Scientist: The target is a bacterial GYD domain-containing protein, with the sequence METYIIHSEMTEKGLSEIANIPLVAEEIGQKLKEQGGELKGFYKTMGVIDYVAIIEAPNDKIALAAVMAFALTGYFNGTTLKAFTMKQMKDSLEITKKFK

The starting minibinder is SKAKRAKMTSAERREYALSLALEFFEKNGLAYDEVFEFAPKSRVAELLAGALFLEGIDPDKATEESYKAAIEGLSESELDHLLDALEEYLAAQ

Predicted complex (target, then binder):
């Protein structure tokens, strides 16, 4: 299971249809769950970023499909980050030690 | 156009969207199950892949009927967004 963080600015369409934003997030979260993923959190934020989604997905294909579903709404201009848990980061350090 | 689409019923807009999507696949020589690989190159492909995901369809197994089902499952707002992208793409061809 891999972790991804999507942060986005709301579009003009998103502002005009803002009541729909919680509903589309719930729909995408349900579809993620059906595909073996999970929407771990979806937050309205203050500042230059309007929304943050934290998702888990079994692979990049499922994660990217969820990103594309967010894009289909027309509500979000987003950027996606691959996130690594501290365990994953520590496991990668063991490999780095082998590089000398 | 938006004027043309405004005169259509919801069902007519969905049939129209499907016809434009099929034309997109034909013009790009793209198989129906290749939309995910093509998405980095095309906004239309990105939105079609999103539509398949919302319908719960594996894009690697997508057929023409998959896109029909995905389009039928879209909200009016999502359909309008997809139609805008399809019309813009095909007008530039």
């Amino acid at each position: 299971m891999e972790t991804y963080i999507i942060h986005s600015e709301m579009t003009e369409k998103g502002l005009s249809e803002i009541a729909n934003i919680p509903l589309v997030a719930e729909e995408i979260g349900q579809k993620l769950k059906e595909q073996g993923g999970e929407l771990k959190g979806f937050y309205k934020t203050m500042g230059v970023i309007d929304y943050v989604a934290i998702i888990e997905a079994p692979n990049d294909k499922i994660a990217l499909a969820a990103v594309m579903a967010f894009a289909l709404t027309g509500y979000f201009n987003g950027t996606t980050l691959k996130a690594f848990t501290m365990k994953q980061m520590k496991d990668s350090l063991e490999i780095t030690k082998k590089f000398k | 156009s938006k004027a043309k689409r405004a005169k259509m019923t919801s069902a007519e807009r969905r049939e129209y969207a499907l016809s434009l999507a099929l034309e997109f696949f034909e013009k790009n020589g793209l198989a129906y199950d290749e939309v995910f690989e093509f998405a980095p190159k095309s906004r239309v492909a990105e939105l079609l892949a999103g539509a398949l995901f919302l319908e719960g369809i594996d894009p690697d197994k997508a057929t023409e009927e998959s896109y029909k089902a995905a389009i039928e499952g879209l909200s009016e707002s999502e359909l309008d967004h997809l139609l805008d992208a399809l019309e813009e793409y095909l007008a530039a061809q």

Colleague: Every structure and effect here is computed rather than measured, based on how a prediction rates the interface.

Scientist: What does F36E/G56T do to the binder?

Colleague: It is predicted to be very damaging, with no reliable placement on the target. The binder's Phe36, in helix 3, originally rests against the target's Lys61, Leu64, Ala65 and Met68, while its loop residue Gly56 makes no lasting contact. Glutamate probably suits that largely nonpolar patch poorly, but threonine could also strain the loop. The starting design remains the running best.

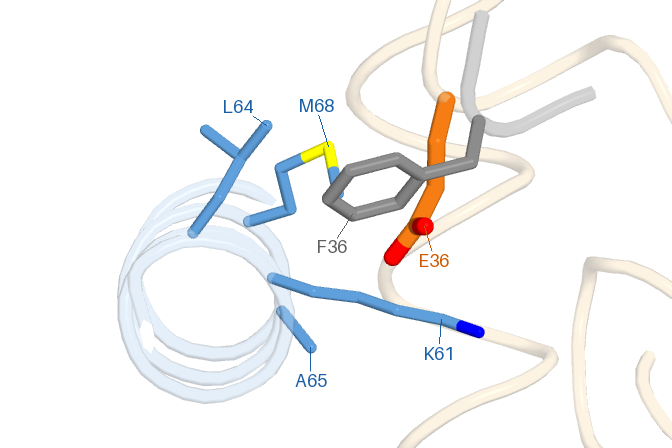
F36E beside the target's Lys61, Leu64, Ala65 and Met68, with the old side chain gray, the new one orange and target residues blue. Only one of the repeated predictions is pictured each time, with dashes for its possible hydrogen bonds; a bond that most other predictions lack is treated as absent in the text.

Scientist: How about A21S/L83A?

Colleague: That design comes out ahead in the prediction and becomes the running best, so both changes carry forward. Neither position, in binder helices 2 and 6 respectively, touches the target consistently before or after. The contacts don't explain the gain, and neither change can take the credit alone.

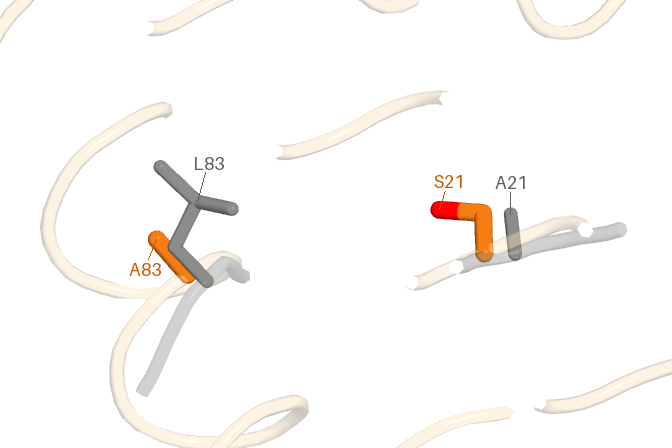
A21S/L83A, with no target residue near enough to be drawn.

Scientist: What happens with E55V?

Colleague: Predicted affinity is much lower, and the complex no longer has a dependable arrangement. The binder's Glu55, in helix 4, only grazes the target's Lys31. Valine might remove a useful charge attraction or sit less comfortably in the helix, but so light a contact leaves the cause unclear.

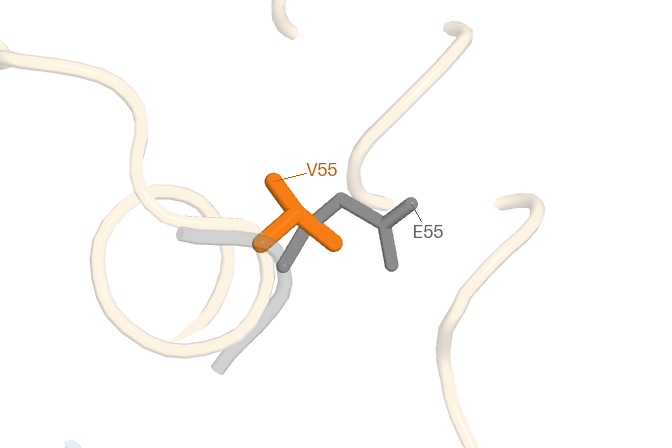
E55V, with no target residue close enough to show.

Scientist: And L47K?

Colleague: It is predicted to bind far worse. Leu47, also in binder helix 4, lies against the target's Ala71 and Leu72, whereas the lysine version finds no convincing fit. Those nonpolar neighbors offer nothing to compensate a charge, so leucine's hydrophobic bulk is probably the better match.

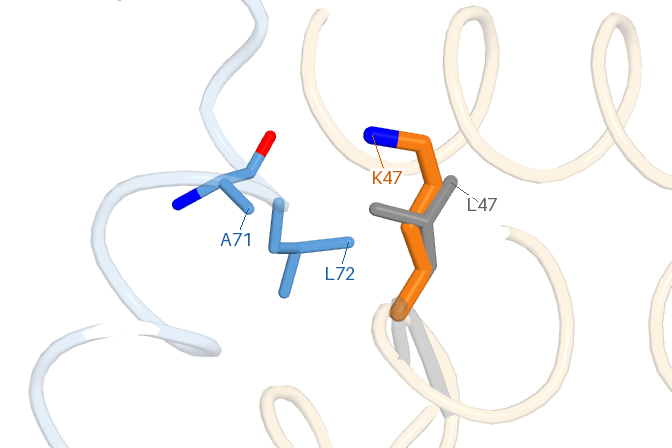
L47K laid onto the earlier design's pose, with the target's Ala71 and Leu72.

Scientist: What about F36E/R43E?

Colleague: The pair is computed to be strongly unfavorable, leaving the binder's position uncertain. It removes the binder's Phe36 ring from the patch around the target's Leu64 and Met68, and reverses the charge of binder Arg43, which just brushes the target's Ala71. F36E is common to both designs that stumble here, which makes it suspect, though neither isolates it.

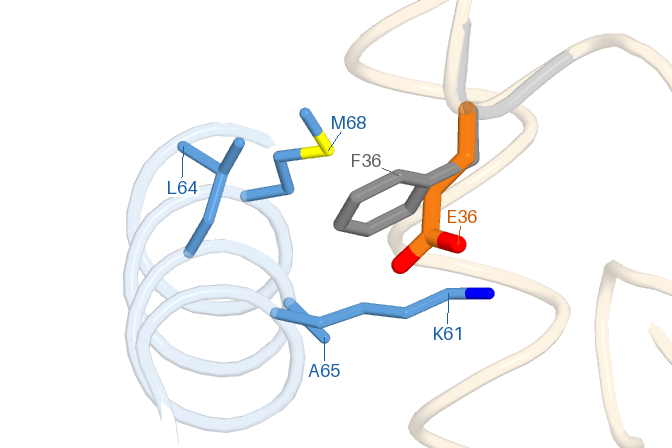
F36E laid onto the earlier design's pose, with the target's Lys61, Leu64, Ala65 and Met68.

Scientist: What does F36Y do on its own?

Colleague: It comes out far behind in the prediction. The binder's Tyr36 keeps contact with the target's Lys61, Leu64 and Met68 and hydrogen bonds to the target backbone at Asp60 and Lys61, but loses Ala65. The target's Met68 also trades binder Ala39 for binder Ala49 as a partner. Perhaps accommodating the hydroxyl shifts the packing. Along with the glutamate designs, this suggests that added polarity is unwelcome here, even when it makes hydrogen bonds.

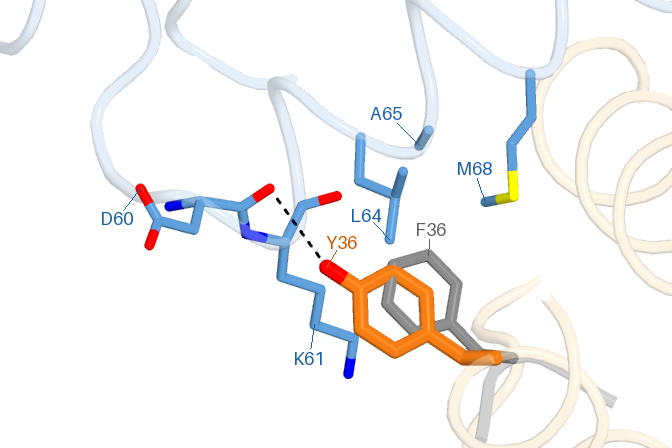
F36Y with the target's Asp60, Lys61, Leu64, Ala65 and Met68.

Scientist: How does S77R fare?

Colleague: It is predicted to be severely damaging. The binder's Ser77, in helix 6, hydrogen bonds to the target's Lys13, Glu17 and Tyr75, and its backbone also bonds to Lys13. With arginine, no trustworthy complex emerges. A small hydroxyl seems to fit this polar cluster, while a long positive side chain may crowd it and repel Lys13.

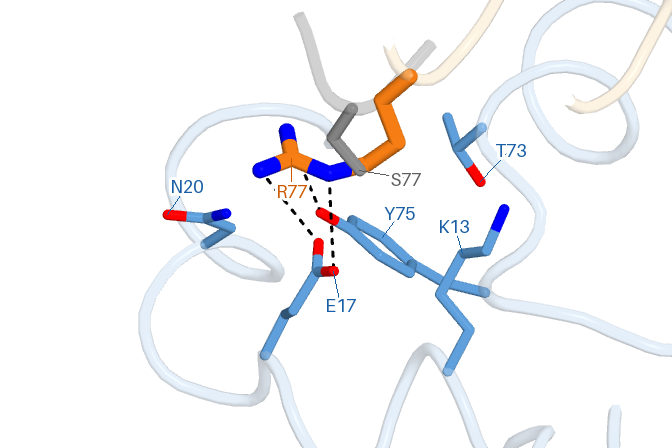
S77R with the target's Lys13, Glu17, Asn20, Thr73 and Tyr75.

Scientist: What comes of A49V?

Colleague: Predicted affinity is much higher, and this becomes the running best. The binder's Ala49, in helix 4, hardly reaches the target's Met68, but valine sits against both Met68 and Ala65. Its extra methyl groups plausibly fill spare room on a nonpolar surface. Binder Phe36 gives up its contacts with those same residues, so the packing is redistributed toward helix 4.

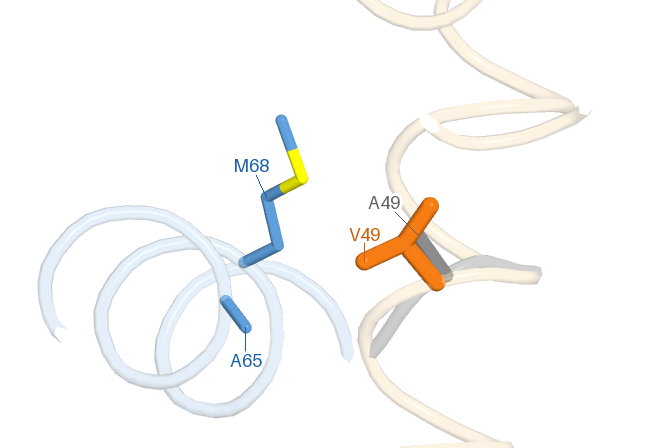
A49V with the target's Ala65 and Met68.

Scientist: And R43K/G50A?

Colleague: That design is predicted to bind much worse, with no settled position on the target. The binder's Arg43 only skims the target's Ala71, and lysine preserves its charge. Binder Gly50 lies close to the target's Ala65, Met68, Ala69 and Leu72, touching them lightly. Glycine may let the helices approach so closely that even a methyl group intrudes, although R43K could contribute too.

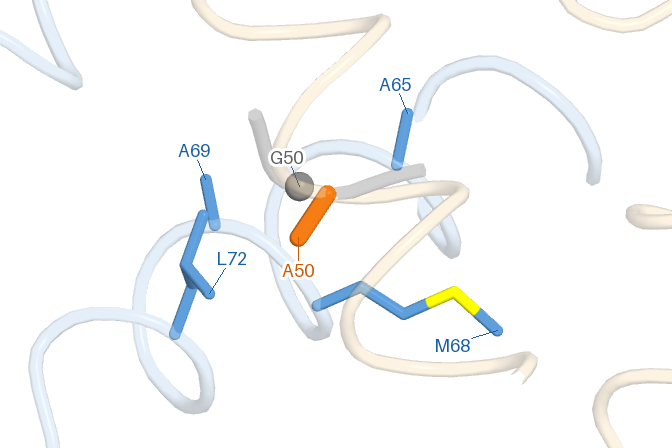
G50A with the target's Ala65, Met68, Ala69 and Leu72.

Scientist: What is the effect of A51Q?

Colleague: It is computed to be highly unfavorable. The binder's Ala51, in helix 4, makes only glancing contact with the target's Leu72, yet glutamine leaves the prediction unsure where the binder sits. The likely problem is a larger side chain in a tight spot, either against the target or within the binder.

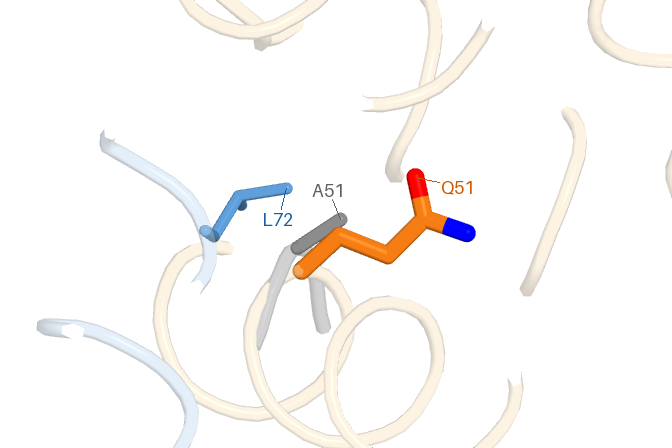
A51Q with the target's Leu72.

Scientist: How does E78M turn out?

Colleague: It is predicted to be advantageous and joins the running best. The binder's Glu78, in helix 6, touches the target's Leu72 but sits near the like charge of target Glu27. Methionine keeps Leu72 and adds the target's Val24 and Thr73. Relieving the repulsion and extending the nonpolar contact apparently outweigh a lost hydrogen bond from binder His81 to the Leu72 backbone.

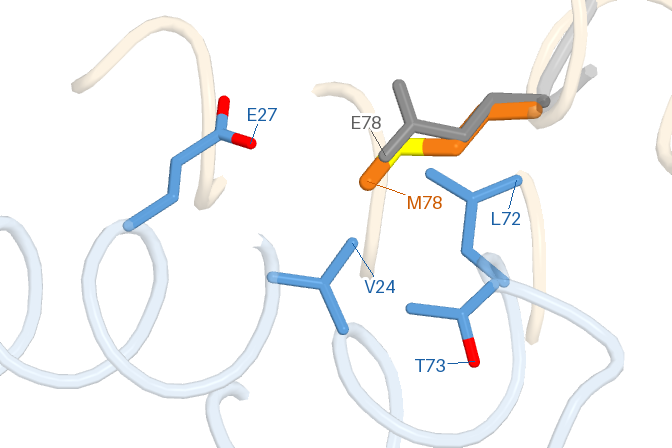
E78M with the target's Val24, Glu27, Leu72 and Thr73.

Scientist: What about A51F/S77E?

Colleague: Together they come out far behind in the prediction, without a credible docking arrangement. The binder's Ala51 gains a bulky ring beside the target's Leu72, and its Ser77 loses the hydroxyl suited to the target's Lys13, Glu17 and Tyr75. Either could be responsible. The glutamine and arginine results fit the same inference, that both positions need small residues.

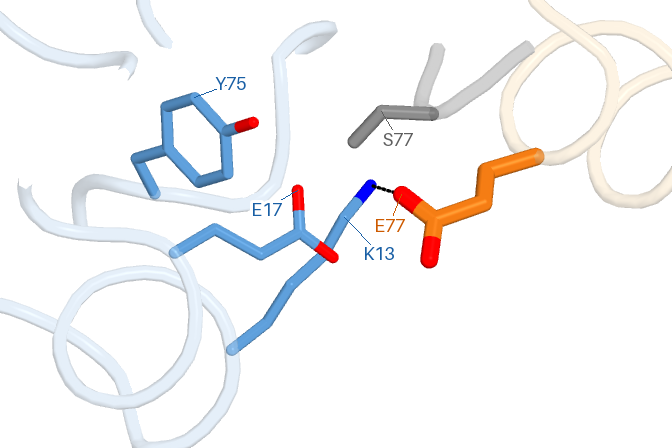
S77E with the target's Lys13, Glu17 and Tyr75.

Scientist: And E46L?

Colleague: Predicted affinity is far lower. The binder's Glu46, in helix 4, lies along the target's Met68 and Ala71, while leucine contacts Met68 and Leu64 instead. Binder Phe53 picks up the target's Gln35, but binder Ala39 and Val49 lose Met68, and binder Met78 loses the target's Val24. The more hydrophobic residue seems to nudge the interface out of its snug fit.

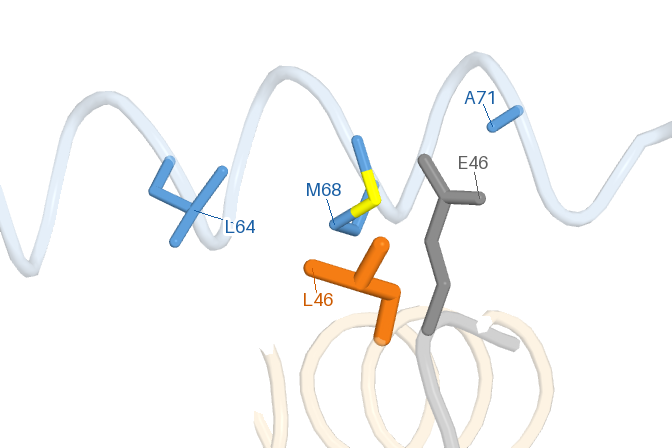
E46L with the target's Leu64, Met68 and Ala71.

Scientist: What does E46M/F53E give?

Colleague: It is predicted to be very damaging, and no reliable complex forms in the model. The binder's Phe53, in helix 4, normally nestles among the target's Lys31, Leu32, Ala65, Ala66 and Ala69. Glutamate would put a charge in that mostly hydrophobic pocket. However, binder Glu46 is also replaced at Met68 and Ala71, and the leucine result shows that position is sensitive too.

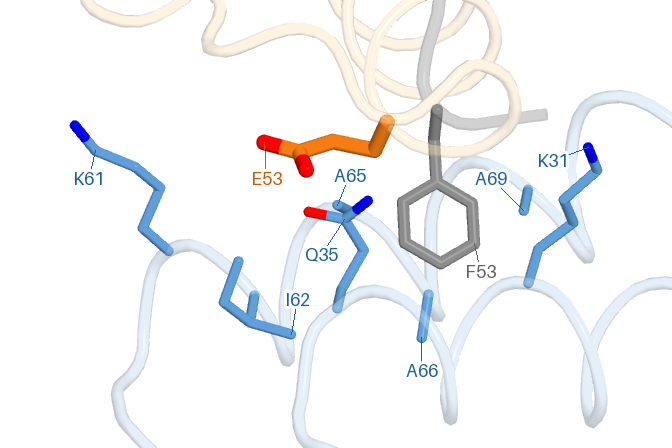
F53E with the target's Lys31, Gln35, Lys61, Ile62, Ala65, Ala66 and Ala69.

Scientist: How about L54D/L82I?

Colleague: The design is predicted to bind far worse, and its placement becomes doubtful. The binder's Leu54, in helix 4, leans on the target's Glu27, Ile28 and Ala69. Aspartate would give up nonpolar surface and bring a negative charge near Glu27. That seems the likelier cause, since binder Leu82 scarcely meets the target's Leu72, but the changes aren't separated.

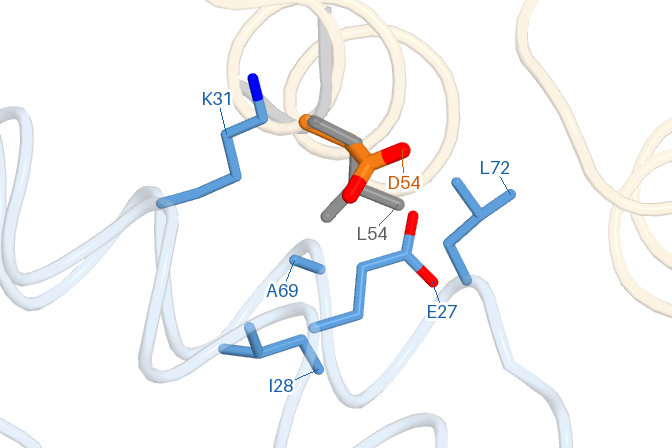
L54D laid onto the earlier design's pose, with the target's Glu27, Ile28, Lys31, Ala69 and Leu72.

Scientist: What happens with G50H/L74I?

Colleague: It is computed to be strongly unfavorable, with no clear way to dock. Histidine puts a ring where the binder's Gly50 faces the target's Ala65, Met68, Ala69 and Leu72, while the binder's loop residue Leu74 only brushes Leu72. Crowding at position 50 would explain both this design and the one with alanine there, though each carries another change.

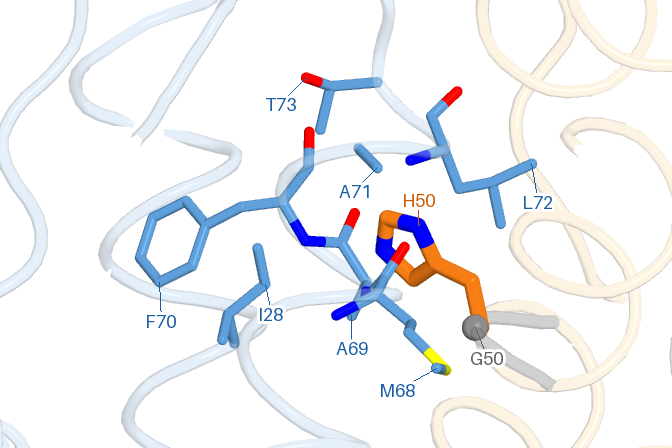
G50H laid onto the earlier design's pose, with the target's Ile28, Met68, Ala69, Phe70, Ala71, Leu72 and Thr73.

Scientist: And L47A/D60Y?

Colleague: Predicted affinity is much lower. The binder's Ala47 hardly reaches the target's Leu72, and both it and binder Glu46 lose the target's Ala71. In the binder's loop, Asp60 forms a salt bridge with the target's Lys61, whereas tyrosine merely rests against it. Binder Leu54 gains a backbone hydrogen bond to the target's Lys31, evidently without making up the difference. Lost packing, lost charge pairing or both could be to blame.

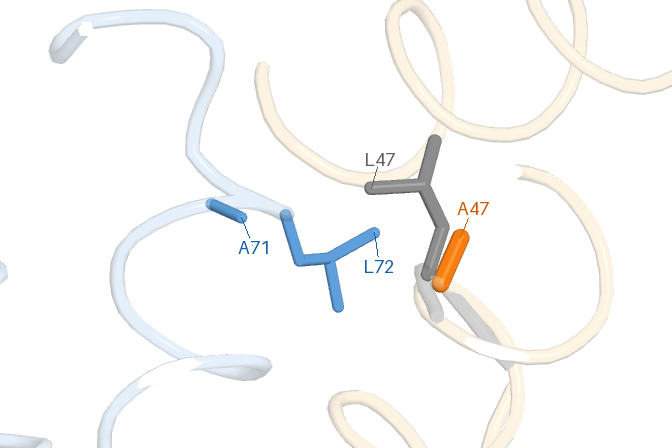
L47A with the target's Ala71 and Leu72.

Scientist: What does L74M/H81Y do?

Colleague: It is predicted to be tolerated, coming out about level, so the running best stays. The binder's Met74 grazes the target's Leu72 just as leucine does. In binder helix 6, His81 contacts the target's Leu72, Thr73 and Gly74, and tyrosine trades Thr73 for the target's Lys13. That looks like an even exchange between rings.

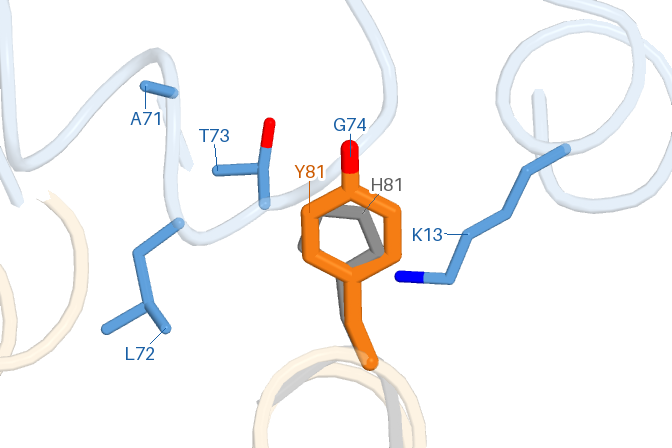
H81Y with the target's Lys13, Ala71, Leu72, Thr73 and Gly74.

Scientist: Which design is best overall?

Colleague: The one carrying A21S/A49V/E78M/L83A, which is predicted to bind far better than the start and has a confidently modelled interface. Its sequence is SKAKRAKMTSAERREYALSLSLEFFEKNGLAYDEVFEFAPKSRVAELLVGALFLEGIDPDKATEESYKAAIEGLSESMLDHLADALEEYLAAQ

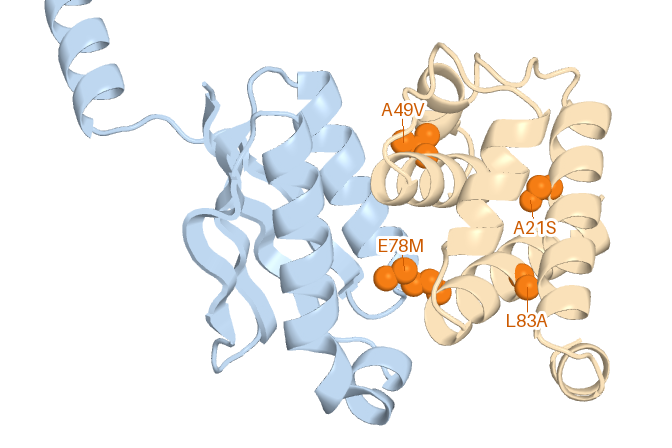
The whole final complex, with the target pale blue, the binder pale orange and side chains that differ from the start as orange spheres.

Scientist: So what does this target want from a binder?

Colleague: The predictions favor close nonpolar packing along the target helix running through Leu64, Ala65, Met68, Ala69 and Leu72. On the binder, that means phenylalanine at 36, leucine at 47 and valine at 49, supported by Ala39. Phe53 and Leu54 extend the contact toward the target's Ile28 and Leu32, though their value is inferred only from paired changes. Near the target's Val24 and Glu27, methionine at binder position 78 is preferred to glutamate.

They also favor keeping the binder's Gly50 and Ala51 small, its Ser77 for hydrogen bonds to the target's Lys13, Glu17 and Tyr75, and probably its Asp60 opposite the target's Lys61. Binder positions 74 and 81 allow some latitude. What they discourage is charge or added polarity on the nonpolar face, bulk in tight spots, and indiscriminate hydrophobic swaps, since the binder's Glu46 and Glu55 both fare better than the nonpolar replacements tried.